Substitutions in a minibinder modelled against Lin0147

Target, Lin0147: MSQKLYNMKFAAVYLALIAKVERKGGKAESVHQVTSWLTGYEVSDVLACLDRDVTYGDFFRQAPYYVPERIAITGKICGVRIEEIDDPLMQEIRRLDKLVDWLAKGKTSQQVLEKYEKHK

Starting binder, 63 residues: QYEYYKGMPPRQKAREYLRRKGVESKELLRRIDQMNDSDAMAVFIFLAEKFGDLELARAAEAQ

Co-folded model of the target and the binder:
Amino acid sequence: MSQKLYNMKFAAVYLALIAKVERKGGKAESVHQVTSWLTGYEVSDVLACLDRDVTYGDFFRQAPYYVPERIAITGKICGVRIEEIDDPLMQEIRRLDKLVDWLAKGKTSQQVLEKYEKHK
Amino acid sequence: QYEYYKGMPPRQKAREYLRRKGVESKELLRRIDQMNDSDAMAVFIFLAEKFGDLELARAAEAQ
Repeated sequence: MSQKLYNMKFAAVYLALIAKVERKGGKAESVHQVTSWLTGYEVSDVLACLDRDVTYGDFFRQAPYYVPERIAITGKICGVRIEEIDDPLMQEIRRLDKLVDWLAKGKTSQQVLEKYEKHK
Repeated sequence: QYEYYKGMPPRQKAREYLRRKGVESKELLRRIDQMNDSDAMAVFIFLAEKFGDLELARAAEAQ
């Protein structure tokens, strides 16, 4: 089943993540911001992928720079614990899912990023 | 759960799920309308998973 997700079109999956946040009153821009933070894509590059025939798997495989702070993104999402995922690609995908879940629960992108960047 | 969706074509499953969740994204619906059955079924399963209906997602996957 993970292979099926990797071969889905990025645009379809990403628009669904936006819809999850927007139906809870959040902003699409917040989804772009956490995605950009996680993957190193500029927001403009994320948006450009919506108009390309990019698969979800390839989006994550081609990410310019995974931020080191992302390893603090742990806990349960989609029925699994992120820290227990063996497949590195799926692990990054579930990290984004967790960030999006915070947004759907009412957090701003700033609040989400500050949560993971505050390691003092 | 899945029984409600079972007799629908895959694109209709995905559209109906979004309708029941109150999602009105015209672009997402347009892209779903262009999908073949295999892709639409994958999207339906994915939507159920992302929106937290894990039992529905697993039941749909078992098909």

The site is a mostly helical surface where the target's Leu5, Met8, Leu15, Leu17 and several alanines are bordered by its basic Lys4, Lys9, Lys20, Arg23 and Arg94. The binder covers it mainly with its third and fourth helices. Nothing here is measured: all structures and effects on binding are computed. Each mutant is made from, and compared with, the baseline, meaning the best design so far.

The first mutant changes alanine 42 to leucine in the binder's fourth helix, where the alanine rests against the target's Lys4 and Met8. The predicted effect is positive, and this becomes the baseline. Leucine keeps both partners and may fill the space beside them more fully, although binder Ser38 loses its hydrogen bond to Lys4.

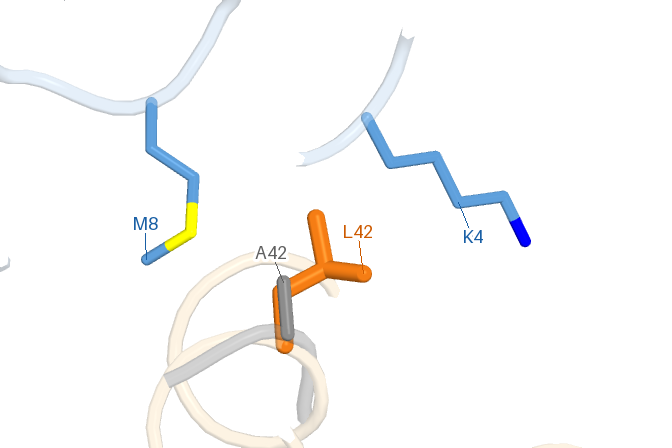
Alanine 42 to leucine beside Lys4 and Met8, with the old side chain in gray, the new one in orange and target residues in blue. Each close-up shows one of several predicted models, with close polar atoms joined by dashes; only those that persist from model to model count as bonds in the text.

Next, glutamate 27 to arginine is paired with leucine 47 to proline. Glu27, in the third helix, lies against target Leu15, while Leu47, in the fourth, grazes target Ala16. Computed binding goes down sharply, and neither swap is kept. The mutant cannot be placed reliably on the target. Proline lacks the backbone amide hydrogen that a helix needs, so it plausibly disrupts the main binding helix.

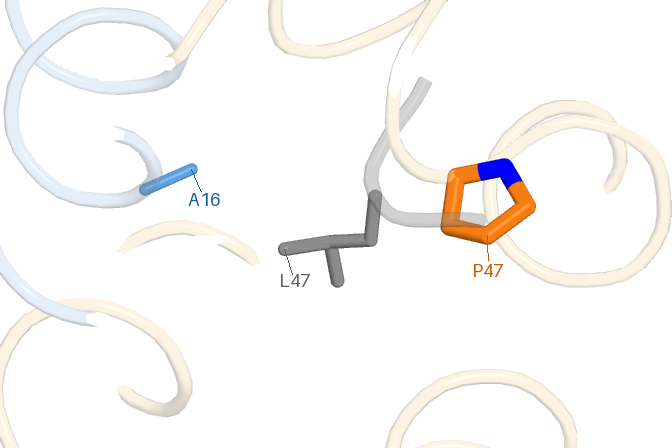
Leucine 47 to proline near target Ala16, with the mutant superimposed on the baseline's pose.

Arginine 31 to glutamine comes with leucine 42 to alanine. In the starting model, Arg31 of the third helix touches target Ala11 and hydrogen-bonds to the backbone of target Leu50; the baseline's Leu42 meets target Lys4 and Met8. This mutant outperforms the baseline in silico and replaces it. Gln31 only brushes the target, while binder Ser38 and Asp39 gain a hydrogen bond and a salt bridge, respectively, to Lys4. Gln31 is now the sole difference from the start, so it accounts for the gain over that design, perhaps by removing a positive charge near target Lys9.

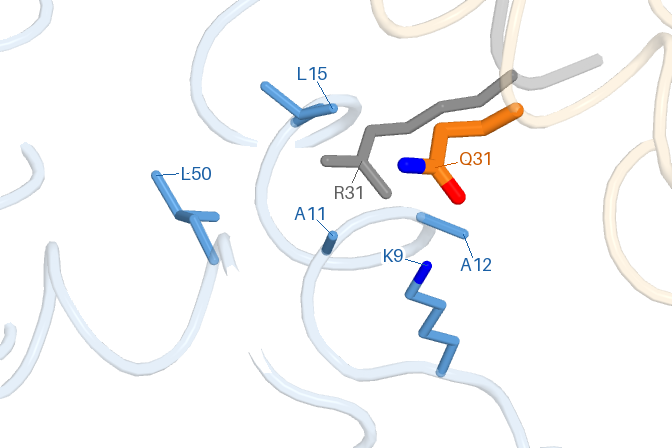
Arginine 31 to glutamine among target Lys9, Ala11, Ala12, Leu15 and Leu50.

Glutamate 27 to arginine is then made alone, at the position resting on target Leu15. Predicted binding is unchanged, and glutamate stays. Arginine keeps that contact, hydrogen-bonds to the backbone of target Leu50 and forms a salt bridge with target Asp51, gains that the cost of shedding water may cancel. This result points to proline as the cause of the earlier pair's loss.

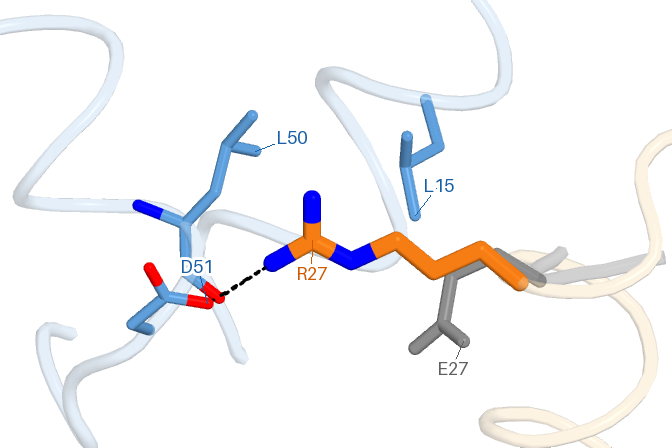
Glutamate 27 to arginine with target Leu15, Leu50 and Asp51.

In the fourth helix, valine 43 to methionine replaces a residue that touches target Met8. The swap is expected to enhance affinity and is carried forward. Methionine retains Met8 and also reaches target Ala12, although binder Phe46 loses some contacts. A longer, flexible side chain probably follows this nonpolar surface better than short, branched valine.

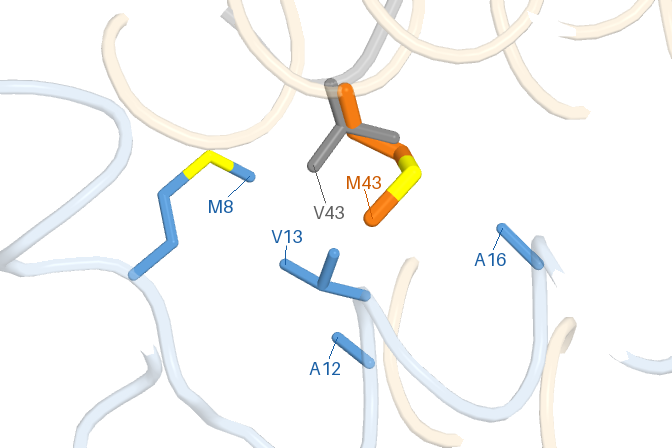
Valine 43 to methionine with target Met8, Ala12, Val13 and Ala16.

Phenylalanine 46 to tyrosine adds a hydroxyl to a fourth-helix ring seated among target Leu5, Val13, Ala16 and Leu17. The predicted effect is neutral, so the baseline stands. Tyrosine keeps all of these but Leu17, suggesting that the shared ring does the work.

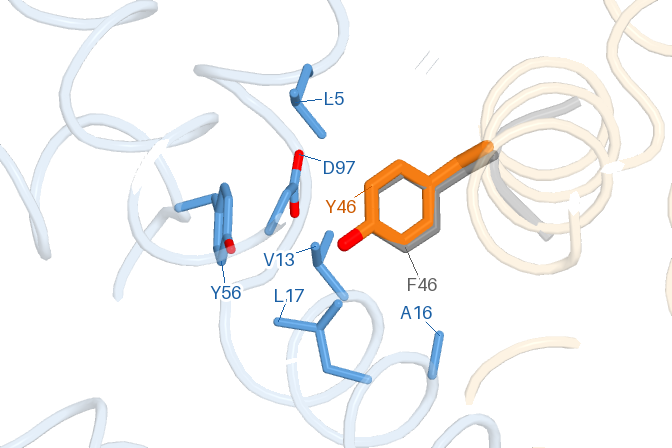
Phenylalanine 46 to tyrosine with target Leu5, Val13, Ala16 and Leu17.

Lysine 21 to aspartate, in the second helix, is combined with glutamate 49 to tyrosine, in the fourth. Lys21 lies against the like-charged target Arg23, and Glu49 skims target Arg94. Computed binding holds level, and both swaps are dropped. Asp21 forms a salt bridge with Arg23 and Tyr49 meets target Cys78, but binder Met43 loses target Ala12, so gains and losses may balance.

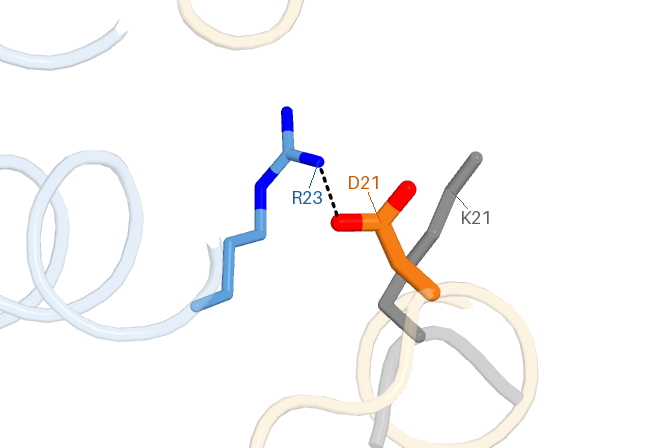
Lysine 21 to aspartate beside target Arg23.

Another mutant joins valine 23 to tryptophan with methionine 43 to tryptophan. The binder's Val23, in a loop, touches target Ala19 and Arg23, and its Met43 touches target Met8 and Ala12. Predicted binding is greatly reduced, and the baseline is retained. Both tryptophans keep those partners, but the binder's Lys21, Ala42 and Phe46 lose contacts. The bulky rings may push their neighbors off the surface, though either swap or both could be responsible.

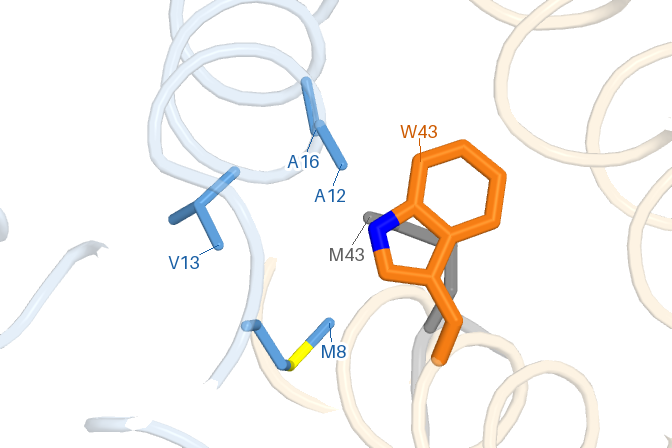
Methionine 43 to tryptophan with target Met8, Ala12, Val13 and Ala16.

Glutamine 31 to phenylalanine accompanies glutamate 61 to alanine. Gln31 now rests on target Ala12, while Glu61, in the fifth helix, scarcely reaches target Met1. The pair performs like the baseline in silico and is not adopted. Phe31 spreads over target Lys9, Ala11, Ala12 and Leu15, and Ala61 has no lasting contact. Packing lost along the fourth helix may offset the wider coverage.

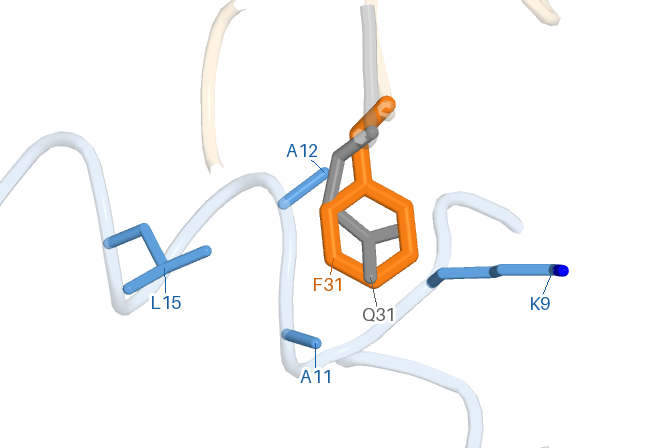
Glutamine 31 to phenylalanine with target Lys9, Ala11, Ala12 and Leu15.

Two fourth-helix rings change together with phenylalanine 46 to glycine and phenylalanine 51 to tyrosine. Phe46 occupies the target's patch around Val13 and Ala16, and Phe51 lies along its Ala19, Lys20 and Arg23. The predicted effect is strongly negative, and the mutant is set aside. The binder shifts on the target, leaving both new residues with only glancing contacts. Glycine removes a large nonpolar side chain and tends to loosen helices, making it the likelier cause, but neither swap is tested alone.

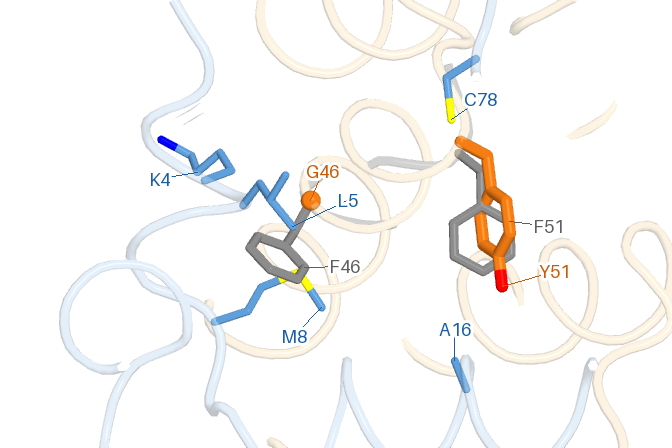
Phenylalanine 46 to glycine and phenylalanine 51 to tyrosine near target Lys4, Leu5, Met8, Ala16 and Cys78, with the baseline superimposed on the mutant's pose.

Leucine 54 to tryptophan enlarges a fifth-helix residue that lightly contacts Cys78 and Gly79 in a target loop. No change in affinity is expected, and leucine remains. Tryptophan settles against Cys78, a contact perhaps too peripheral to matter.

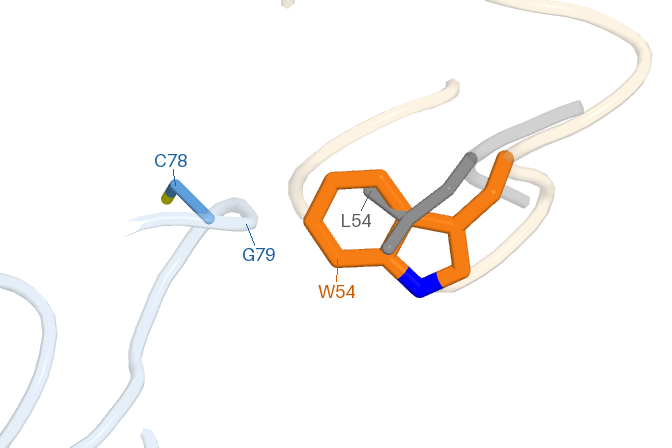
Leucine 54 to tryptophan beside target Cys78 and Gly79.

Glutamine 31 to tryptophan revisits the position over target Ala12. Computed binding stays about the same, as does the baseline. The ring also covers target Lys9 and Ala11, while binder Ala42 and Phe46 lose some packing, so contacts seem to be traded without net benefit.

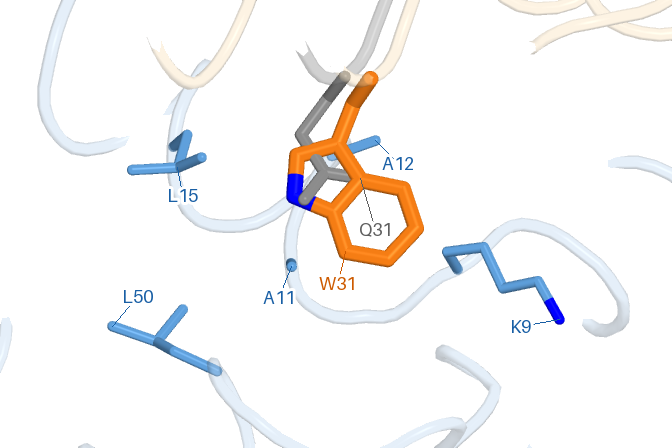
Glutamine 31 to tryptophan with target Lys9, Ala11, Ala12, Leu15 and Leu50.

Glutamate 27 to isoleucine removes the charge from the residue facing target Leu15. The mutant matches the baseline in silico and is not kept. Isoleucine touches Leu15 just as glutamate and arginine do, which suggests that this contact is indifferent to charge.

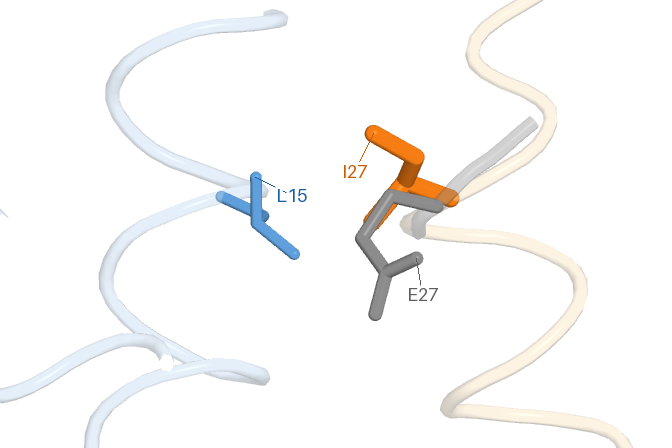
Glutamate 27 to isoleucine beside target Leu15.

Lysine 21 to tyrosine replaces the positive side chain next to target Arg23. Predicted binding is essentially unaltered, and lysine stays. Tyrosine lies against Arg23 without the repulsion, which may have been weak because water screens it.

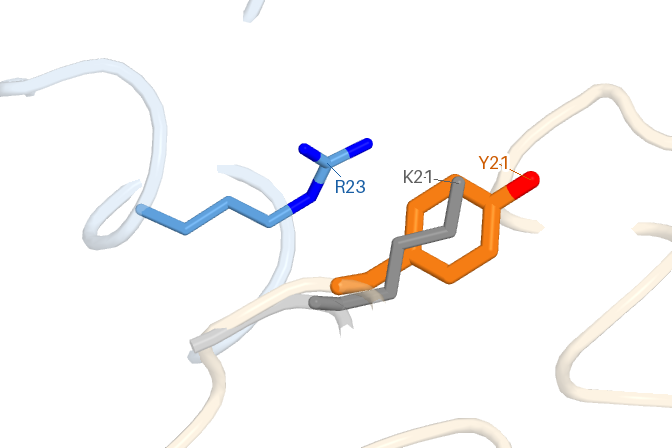
Lysine 21 to tyrosine beside target Arg23.

Valine 23 to asparagine puts a polar group in the binder loop that contacts target Ala19 and Arg23. The predicted effect is negligible, so valine is retained. Asparagine keeps only a faint contact with Ala19, implying that valine's packing contributes little.

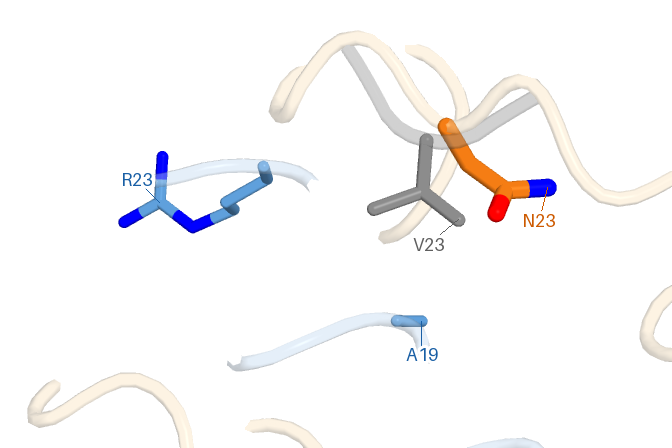
Valine 23 to asparagine with target Ala19 and Arg23.

Glutamine 31 to aspartate brings a negative charge to the position touching target Ala12. Affinity is expected to stay about level, and the baseline holds. Aspartate forms a salt bridge with target Lys9, but binder Glu27 loses target Leu15. Once arginine is gone, the choice among the side chains tried here appears to matter little.

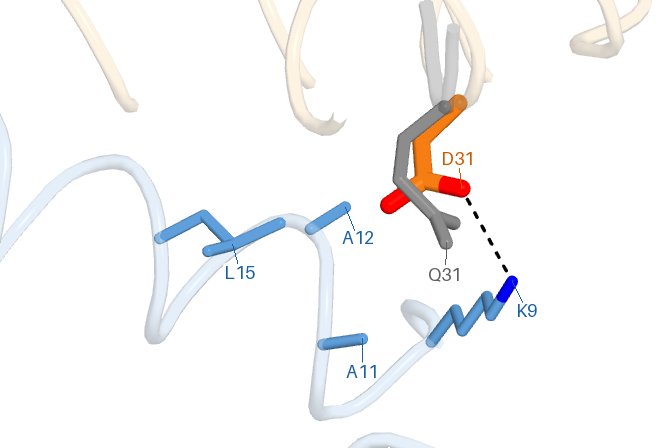
Glutamine 31 to aspartate with target Lys9, Ala11, Ala12 and Leu15.

The best design overall carries arginine 31 to glutamine and valine 43 to methionine. It far outperforms the start in silico, and its interface is modelled with confidence.

Its sequence is: QYEYYKGMPPRQKAREYLRRKGVESKELLRQIDQMNDSDAMAMFIFLAEKFGDLELARAAEAQ

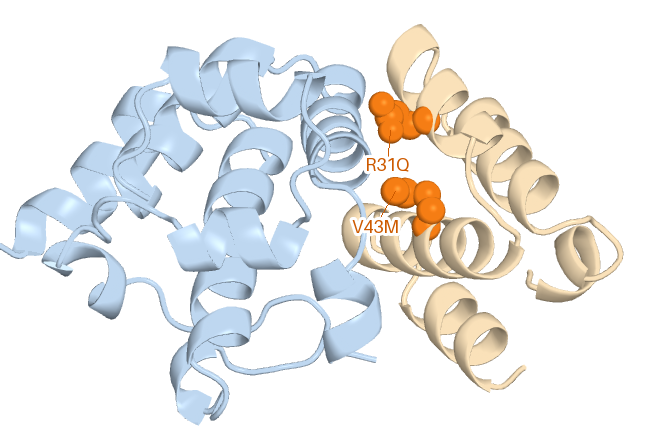
The whole final complex, with the target in pale blue, the binder in pale orange and the changed side chains, Gln31 and Met43, as orange spheres.

Against this target, the predictions favor an intact fourth helix that lays nonpolar side chains along the site. On the binder, that means flexible methionine at 43 over target Met8 and Ala12, an aromatic ring at 46 among target Leu5, Val13 and Ala16, and alanine or leucine at 42, though leucine is tested only in the starting background. Binder Phe51 covers target Ala19, Lys20 and Arg23. The model also pairs binder Ser38 and Asp39 with target Lys4, and binder Lys50 with target Asp97, contacts that no swap tests directly.

Binder position 31 accepts neutral polar, aromatic or acidic side chains, with arginine disfavored. New salt bridges or altered packing at binder positions 21, 27, 49 and 54 bring no computed gain. The predictions argue against proline at 47 and, with the caveat that these are tried only as pairs, against glycine at 46 with tyrosine at 51 and against tryptophans at both 23 and 43.